# Lecture Notes: What a Nanobody Needs at One Face of a Haloarchaeal Growth Inhibitor

The target was a growth inhibitor from an unclassified member of the Halobacteriales; the sequence may be only one domain of it. The binder was a nanobody, which meets its target mainly through three loops, CDR1, CDR2 and CDR3. Residues are numbered sequentially along each chain.

Target sequence: MVARHCCGTRGDRGLRRVARGRRREGVALAPYERGDVVWHPAPFRDGGRPYVILSDDDHPFYGEEYVAIGVTTTERKRAVALTPETWDEGGSPKPSWASPWYILTVKHATISDRLGLITPETTNEIATKVAKLIGVDTSSE

Starting binder sequence: QVQLQESGGGLVQAGGSLRLSCAVSGIAISKANLYWYRQAPGKQRELVAIIPIGGGTYYADSAKGRFTISRDNTKNTVYLQMDNLKPEDTAVYYCNANKGFNEYWGQGTQVTVSS

A model of the two together, with the target as the first chain:
């Protein structure tokens, strides 16, 4: 028996070989990637909403946990709009905004499904705004 | 230029089954999140089933265990298998596809369940 949870860090190549969309017991077999938009916990449940995955395979628990940003349907100052042009795949049924202050860790097993993928450019914009909110100076004012 | 056309509705006795189809043109359904909605007379349109691009299937409580959403990417068609139908399932059923935040709707197909 190898160490628990080492599967997410057992060399990146193993996790990347699983075809996207494969599932077991309602849970995706492949890790979610930076820029994926996922439901957490589930549709039709109180508190369910989309989240943008910001972390990648540098996360110490990649494949098991993710840093994610909540998506809402309310336009707010400093939120990042998710326009039709920001979606490489899938989408959301309503105009949506990624809220950089809505940061959390999401466990792989609690994600019900993937709704889409946003562009690297938009993902980086979200990450920059998150960094500013938690005290990292990203401006060269 | 995106078009969705539902078919397969009709009159059925309680306990019966129907299979709805939604033929889609103008977008690949493999790139969209896919939905079935229904609207009963005098009621608000309600979401019945979802199949997101990730491939899971999700149902409103009223549909769980009786309805099955599926898709055939080669035919670019979405299905709703409805079993053990009840009079309260009587409604116009609408197919919906979402890409970006654009929503595309069919014109609906009538399902009538007699007691």
């Amino acid at each position: 028996m190898v160490a628990r949870h080492c599967c997410g860090t057992r060399g990146d190549r193993g996790l990347r070989r699983v075809a996207r969309g494969r599932r077991r017991e309602g849970v995706a077999l492949a890790p979610y990637e930076r820029g994926d938009v996922v439901w957490h916990p589930a549709p039709f449940r109180d508190g369910g909403r989309p989240y943008v995955i910001l972390s990648d395979d540098d996360h110490p628990f990649y494949g098991e946990e993710y840093v994610a940003i909540g998506v809402t349907t309310t336009e707010r100052k400093r939120a990042v709009a998710l326009t039709p042009e920001t979606w490489d795949e899938g989408g959301s049924p309503k105009p949506s905004w990624a809220s950089p202050w809505y940061i959390l860790t999401v466990k792989h097993a609690t994600i019900s499904d993937r709704l889409g993928l946003i562009t690297p450019e938009t993902t980086n914009e979200i990450a920059t705004k998150v960094a500013k909110l938690i005290g990292v100076d990203t401006s060269s004012e | 230029q995106v078009q969705l056309q539902e078919s397969g509705g009709g009159l059925v006795q309680a306990g019966g089954s129907l299979r709805l189809s939604c033929a889609v043109s103008g977008i690949a359904i493999s790139k969209a999140n896919l939905y079935w909605y229904r609207q009963a007379p005098g009621k608000q349109r309600e979401l019945v089933a979802i199949i997101p691009i990730g491939g899971g299937t999700y149902y409103a409580d009223s549909a769980k265990g009786r309805f099955t959403i599926s898709r055939d990417n080669t035919k670019n068609t979405v299905y709703l298998q409805m079993d053990n139908l009840k009079p309260e399932d009587t409604a116009v059923y609408y197919c919906n596809a979402n890409k970006g935040f654009n929503e595309y709707w069919g014109q609906g197909t009538q399902v009538t369940v007699s007691s």

All structures and binding outcomes here were computed; none was measured in a laboratory.

The site on the target combined a strand, Ser112 to Gly116, with loops that included Pro43 and Phe44, Leu82 and Thr83, and the stretch from Trp87 to Pro95. Pro84, in a helix, lay at one edge. The surface was mixed: greasy residues such as Phe44, Trp87, Leu115 and the prolines, charged ones such as Arg23, Glu89, Asp113 and Arg114, and exposed backbone.

In the starting model, CDR1 of the binder met target Gly90, Gly91 and Leu115. CDR2 lay along the strand and reached Phe44, while CDR3 covered Pro84 and the loop from Gly90 to Pro95. Each mutant below was built on the running best and compared with it.

## 1. N33H with Y35I

Both replacements were in or beside CDR1. The side chain of binder Asn33 hydrogen-bonded to the backbone of target Gly91 and Leu115 and also rested against Leu115. Binder Tyr35 made only slight contact with target Pro93.

When N33H and Y35I were introduced together, the complex with the target was predicted to be far weaker. The running best stayed as it was. No dependable pose emerged, so the new contacts could not be read. Histidine's bulkier ring may have suited Asn33's place poorly, but the pair does not show which replacement did the harm.

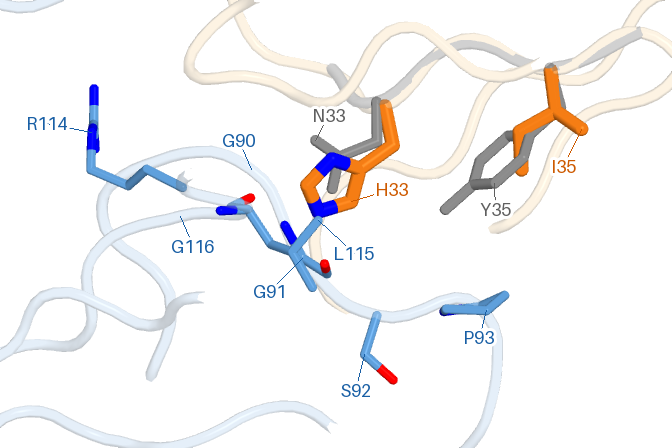
Close-up of N33H and Y35I laid onto the earlier design's pose, with the old side chains gray, the new ones orange and target residues, including Gly91, Pro93 and Leu115, blue. The close-ups each come from a single predicted structure, whose polar contacts are dashed; a bond that most other predictions lack is treated as absent in the text.

## 2. E103M

Binder Glu103, in CDR3, lay against target Pro93. The replacement exchanged a charged side chain for an uncharged, flexible one.

With E103M made, binding to the target was predicted to be better, and the mutant became the running best. Met103 kept the contact with Pro93. A likely reason is that a nonpolar side chain suits proline better than a charged one does.

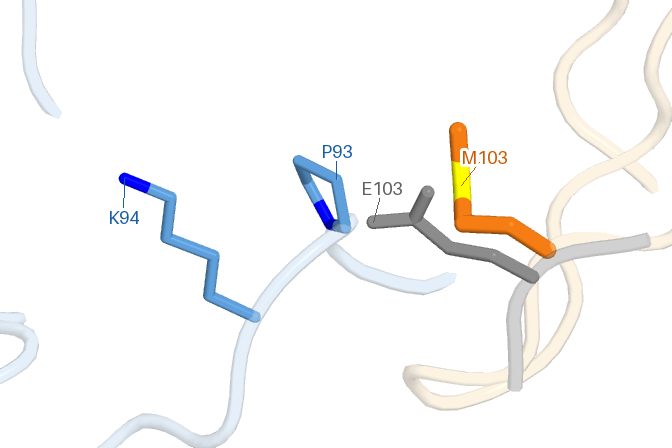
Close-up of E103M, with target residues Pro93 and Lys94.

## 3. N98S with G100D

Both positions were in CDR3. The side chain of binder Asn98 hydrogen-bonded to the backbone of target Ser92 and touched that residue. Binder Gly100 paired backbone to backbone with target Gly90 and Ser92.

Once N98S and G100D were in the sequence, affinity was expected to be far lower, and the mutant was set aside. Its placement on the target was too uncertain to interpret. Asp100 brought both bulk and charge to a position that had no side chain, which may have hurt, but the two replacements were not separated.

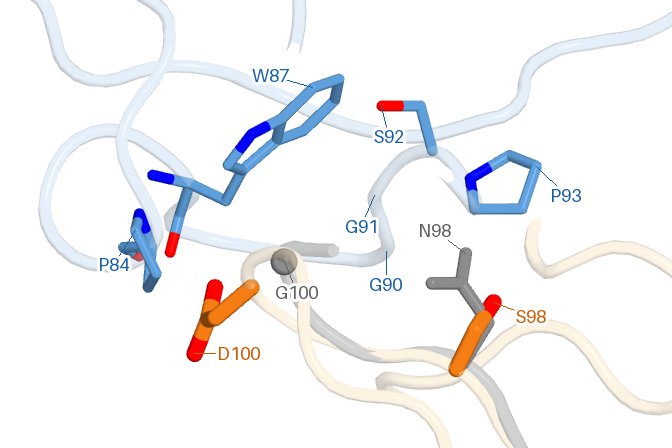
Close-up of N98S and G100D laid onto the earlier design's pose, with target residues including Trp87, Gly90, Ser92 and Pro93.

## 4. G54L

Binder Gly54, in CDR2, formed a backbone-to-backbone hydrogen bond with target Arg114. Leucine put a sizeable greasy side chain there.

For G54L, the model expected binding to fall sharply, so the running best was kept. The predicted complex gave no trustworthy contacts for Leu54. The added bulk probably did not fit where glycine had brought the two backbones together.

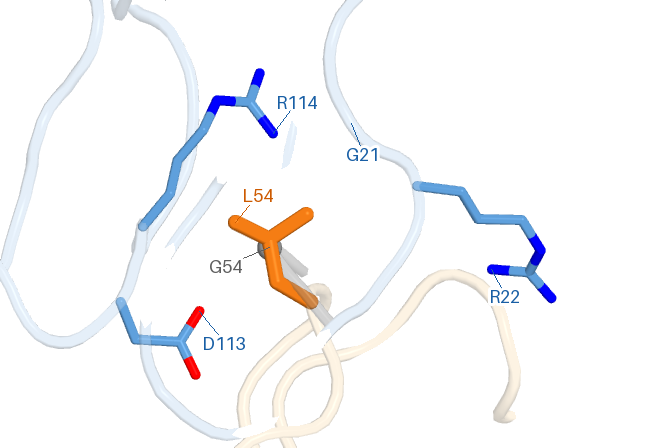
Close-up of G54L, with target residues Gly21, Arg22, Asp113 and Arg114.

## 5. I53R with Y59R

Binder Ile53, in CDR2, touched target Glu89, Gly90, Arg114, Leu115 and Gly116. Binder Tyr59 only grazed target Phe44. Both became arginine.

Change: I53R and Y59R. Predicted effect on the binder's hold on the target: much looser. The mutant was not carried forward, and its pose was too unsure to show where either arginine went. A positive charge near target Arg114 and Leu115 was probably unwelcome at position 53, though Y59R may have shared in the loss.

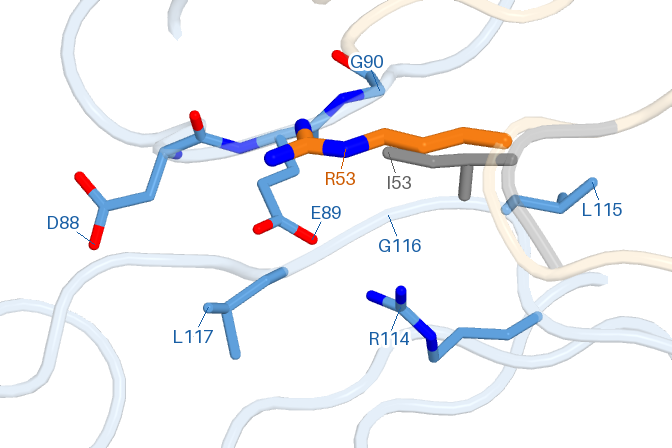
Close-up of I53R laid onto the earlier design's pose, with target residues including Glu89, Gly90, Arg114 and Leu115.

## 6. I53V

The same Ile53 was next replaced by valine, which is also nonpolar but slightly smaller.

When I53V was introduced, the complex was predicted to be tighter, and this mutant became the running best. Val53 touched only Arg114 and Leu115, a smaller footprint than isoleucine's. Elsewhere, binder Lys99 came against target Glu89, while binder Phe101 lost its contact with target Thr83. These contacts do not clearly explain the gain; they show only that the wider reach of isoleucine was not needed.

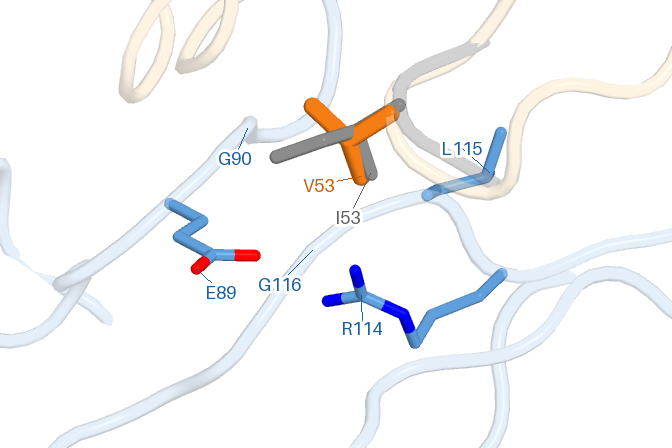
Close-up of I53V, with target residues Glu89, Gly90, Arg114, Leu115 and Gly116.

## 7. K31L with N33Y

Both replacements were in CDR1. Binder Lys31 used its backbone to hydrogen-bond with the backbone of target Gly90. Asn33 still bonded through its side chain to the backbone of Gly91 and Leu115, and touched Leu115.

With K31L and N33Y made, binding was predicted to be far poorer, and the running best did not change. The model could not settle the mutant on the target. Tyrosine is much larger than asparagine and may have crowded the site, but the part played by K31L remains unknown.

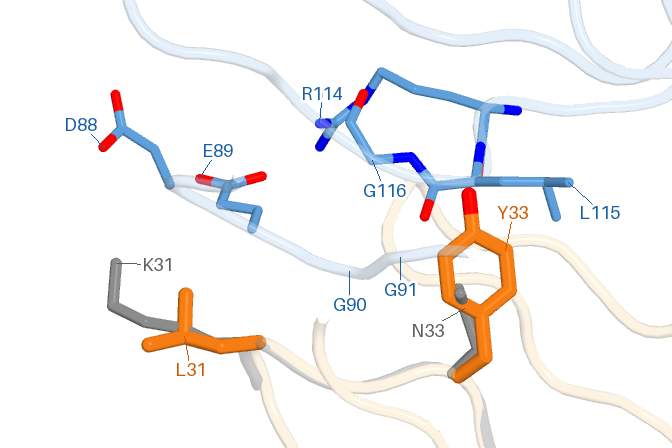
Close-up of K31L and N33Y laid onto the earlier design's pose, with target residues including Gly90, Gly91, Arg114 and Leu115.

## 8. G54P with N98Q

This mutant joined CDR2 to CDR3. Gly54 held its backbone bond with target Arg114. Asn98 touched target Gly91 and Ser92, and its side chain hydrogen-bonded to the backbone of Ser92.

Once G54P and N98Q were in the sequence, affinity was expected to be far lower. The mutant was dropped, with no reliable contacts to report. Proline's ring may have disturbed the backbone at position 54; whether the longer glutamine also did harm cannot be told.

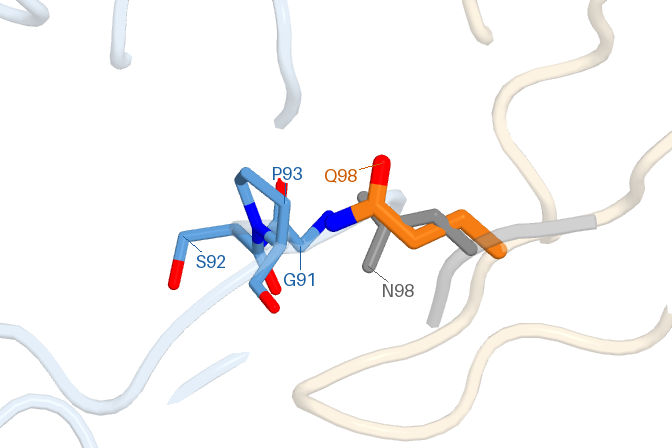
Close-up of N98Q, with target residues Gly91, Ser92 and Pro93.

## 9. N33Q

Asn33 was now changed alone. Glutamine carries the same amide group on a longer side chain, so the replacement tested length more than polarity. The contacts at stake were those with Gly91 and Leu115.

For N33Q, the model expected binding to fall steeply, and the running best was retained. The pose was again unreliable. Since the chemical group was unchanged, the extra length is the likely problem.

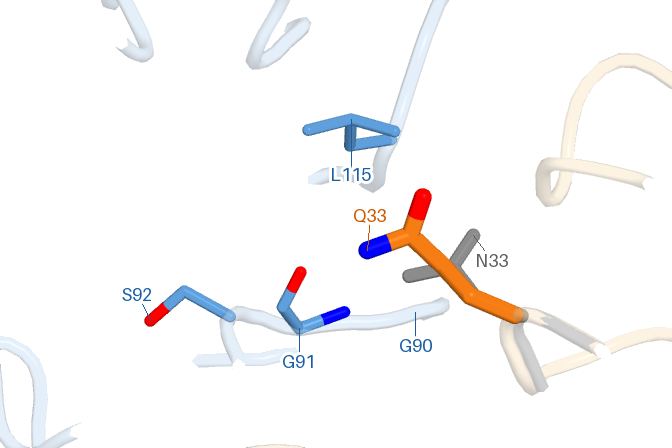
Close-up of N33Q laid onto the earlier design's pose, with target residues Gly90, Gly91, Ser92 and Leu115.

## 10. Y58F with F101L

Binder Tyr58, in CDR2, lay against target Phe44 and Asp113. It also hydrogen-bonded to Arg23, Asp113 and the backbone of Ser112. Binder Phe101, in CDR3, touched target Pro84, Lys94 and Pro95.

Change: Y58F and F101L. Predicted effect on the binder's hold on the target: tighter. The pair was carried forward as the running best. Phe58 lost the hydrogen bonds but touched Phe44, Ser112 and Asp113, while Leu101 met Thr83 and Pro84. Binder Gly55 gained a backbone hydrogen bond to Asp113, and Asn98 lost its bond and contact with Ser92. An aromatic ring without the hydroxyl apparently sufficed at position 58, but the gain belongs to the pair.

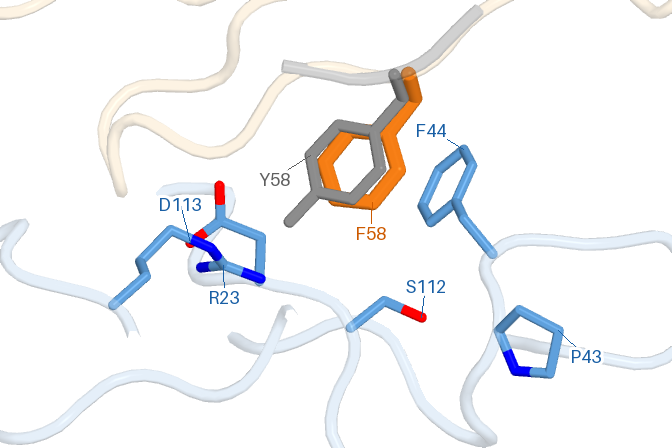
Close-up of Y58F, with target residues Arg23, Pro43, Phe44, Ser112 and Asp113.

## 11. V53E

Binder Val53 rested against target Arg114 and Leu115. Glutamate introduced a negative charge near the positive Arg114.

When V53E was introduced, the complex was predicted to be far weaker, and the running best stood. No firm pose was found. Any attraction to Arg114 was evidently not enough; placing a charge beside greasy Leu115 is a plausible cost.

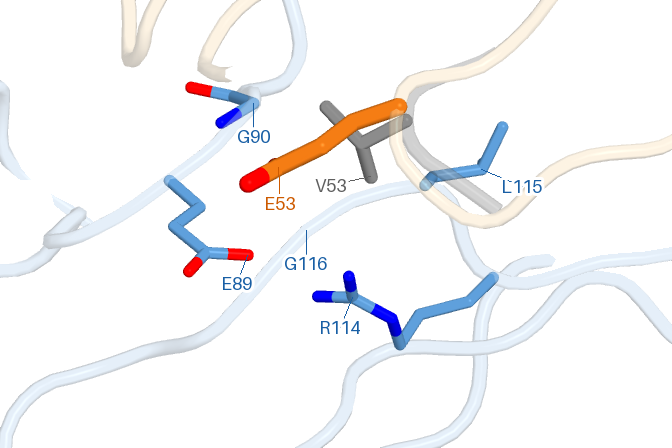
Close-up of V53E laid onto the earlier design's pose, with target residues Glu89, Gly90, Arg114, Leu115 and Gly116.

## 12. P52A

Binder Pro52, in CDR2, touched target Asp113 and Leu115. Alanine is smaller and lacks proline's ring.

With P52A made, binding was predicted to be far poorer, so the mutant was not kept. Ala52 still touched Asp113 but no longer Leu115. Binder Leu47 gained contact with Phe44, and Val53 with Gly90. The contacts alone do not account for so large a fall.

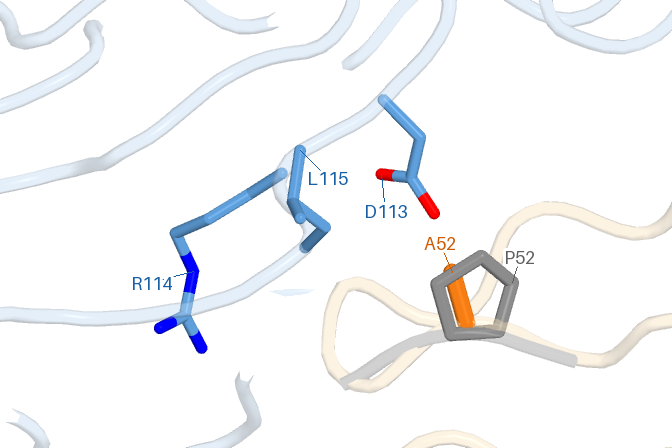
Close-up of P52A, with target residues Asp113, Arg114 and Leu115.

## 13. G100A with L101M

These neighbors sat in CDR3. Gly100 paired through its backbone with target Gly90 and Ser92, and Leu101 touched Thr83 and Pro84. Both replacements were nonpolar and added some size.

Once G100A and L101M were in the sequence, affinity was expected to be higher, and the mutant became the running best. Ala100 kept both backbone bonds and added contact with Pro84 and Trp87. Met101 kept its earlier contacts and reached Pro95, while Leu47 touched Phe44. The added nonpolar contact probably helped, but the credit cannot be divided.

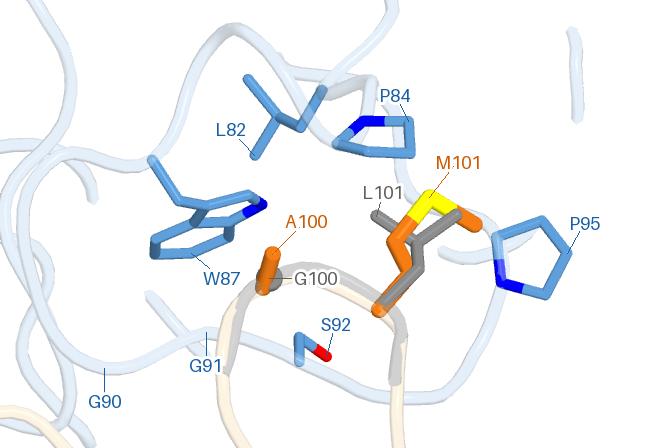
Close-up of G100A and L101M, with target residues including Pro84, Trp87, Gly90, Ser92 and Pro95.

## 14. F58L with A100P

Binder Phe58 touched target Pro43, Phe44, Ser112 and Asp113. Ala100 touched Pro84 and Trp87 while its backbone bonded with Gly90 and Ser92.

For F58L and A100P, the model expected binding to fall greatly, and the running best was unchanged. The pose was too poorly defined to read. Losing the aromatic ring at position 58 may have mattered, as may proline's rigid ring at position 100; the pair leaves this open.

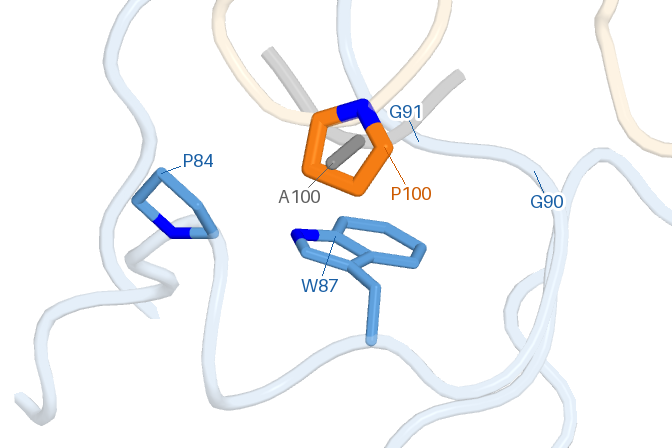
Close-up of A100P, with target residues Pro84, Trp87, Gly90 and Gly91.

## 15. A32H with G54Y

Binder Ala32, in CDR1, had only a marginal contact with target Gly90. Gly54 still formed its backbone bond with Arg114.

Change: A32H and G54Y. Predicted effect on the binder's hold on the target: much looser. The mutant was discarded, with its new contacts unresolved. Tyrosine's bulk at position 54 is a likely contributor, though A32H was not tested alone.

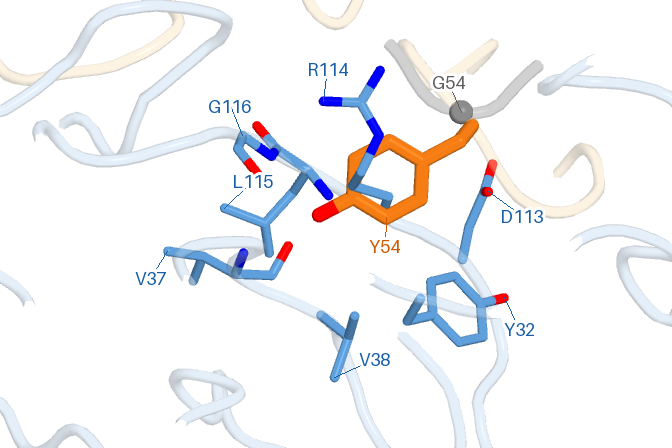
Close-up of G54Y laid onto the earlier design's pose, with target residues including Asp113, Arg114, Leu115 and Gly116.

## 16. A100H with M103F

Ala100 kept the contacts described above, and Met103 lay against target Pro93. Both replacements brought in larger, ring-bearing side chains.

When A100H and M103F were introduced, the complex was predicted to be far weaker, and neither was adopted. Yet His100 kept its predecessor's contacts and hydrogen-bonded to the backbone of Trp87, while Phe103 touched Ser92 and Pro93. Pro52 met Leu115, Ala60 met Phe44, and Asn98 regained its bond to the backbone of Ser92. The contacts do not explain the result.

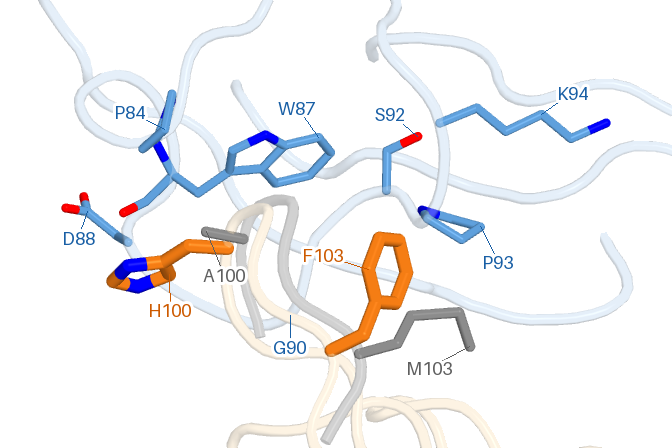
Close-up of A100H and M103F, with target residues including Pro84, Trp87, Gly90, Ser92 and Pro93.

## 17. N33S

Asn33 still bonded to the backbone of Gly91 and Leu115 and touched Leu115. Serine is polar too, but shorter.

With N33S made, binding was predicted to be far poorer, and Asn33 was retained. Ser33 kept the hydrogen bond to the backbone of Leu115 but lost the one to Gly91 and the contact with Leu115's side of the site. Val53 gained contact with Gly90. Serine was probably too small to replace everything asparagine did.

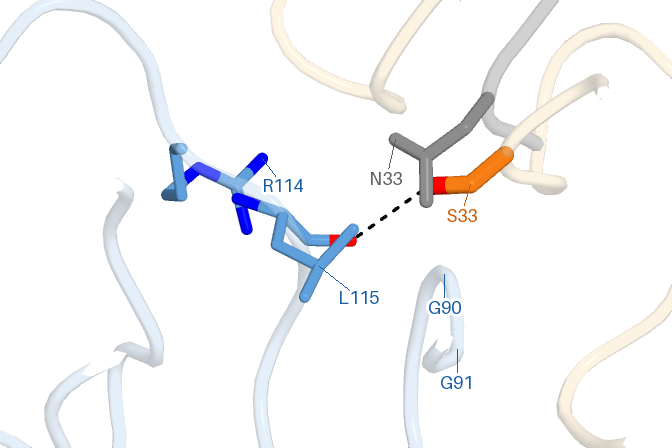
Close-up of N33S, with target residues Gly90, Gly91, Arg114 and Leu115.

## 18. G54L on the later background

G54L was tried again, now on a running best that had changed at several other positions. Gly54 still made its backbone bond with target Arg114.

Once G54L was in the sequence, affinity was again expected to be far lower, and the running best survived. No convincing pose was obtained. The changes elsewhere had not made room for leucine, which fits the idea that bulk is the difficulty.

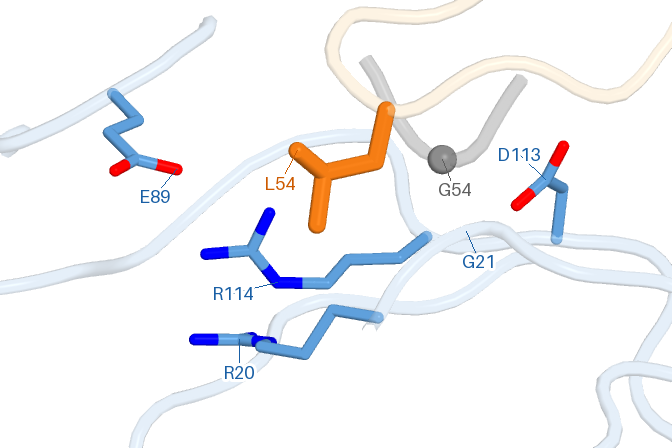
Close-up of G54L on the later background, with target residues Arg20, Gly21, Glu89, Asp113 and Arg114.

## The final design

The overall best was the mutant that introduced G100A and L101M. Relative to the start, it carried I53V, Y58F, G100A, F101M and E103M, and it was predicted to bind far better.

Final binder sequence: QVQLQESGGGLVQAGGSLRLSCAVSGIAISKANLYWYRQAPGKQRELVAIIPVGGGTFYADSAKGRFTISRDNTKNTVYLQMDNLKPEDTAVYYCNANKAMNMYWGQGTQVTVSS

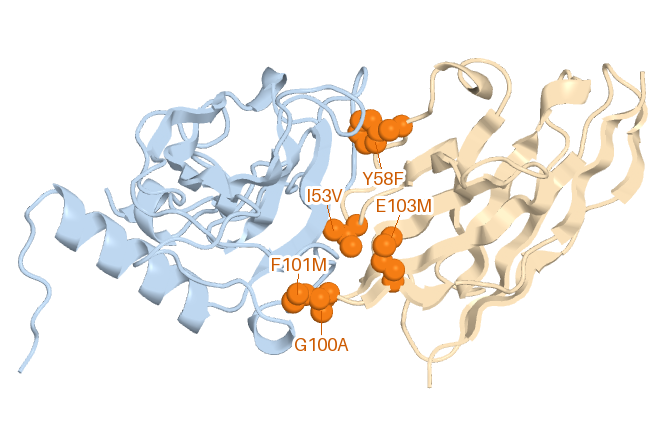
The whole final complex, with the target pale blue, the binder pale orange and the side chains that differ from the start shown as orange spheres.

## What this target wants from a binder

The predictions favor asparagine at position 33, where its side chain bonds to the backbone of target Gly91 and Leu115. Glutamine and serine each failed alone, and histidine and tyrosine failed in pairs, so both size and polarity seem to matter.

Position 54 favors glycine, whose backbone meets that of Arg114. Leucine failed on two backgrounds, and proline and tyrosine failed in company; side chains here are best avoided.

Position 53 favors a modest nonpolar side chain against Arg114 and Leu115. Valine was preferred to isoleucine, glutamate failed alone, and arginine failed in a pair. Proline at 52 is worth keeping, though the reason is unclear.

Position 58 appears to want an aromatic ring near Phe44. Phenylalanine served without tyrosine's hydrogen bonds, while leucine failed only alongside A100P.

In CDR3, position 100 favors a very small residue that preserves the backbone bonds with Gly90 and Ser92. Alanine did well with L101M; aspartate, proline and histidine all failed in pairs. Flexible nonpolar side chains look suitable at 101, near Thr83, Pro84 and Pro95, and at 103, against Pro93. Only the gain from methionine at 103 was isolated.

The broader lesson is to protect the close backbone pairing, match greasy patches with nonpolar side chains of modest size, and avoid charge at position 53. Contacts alone are an imperfect guide: some mutants kept or gained them and were still predicted to bind far worse.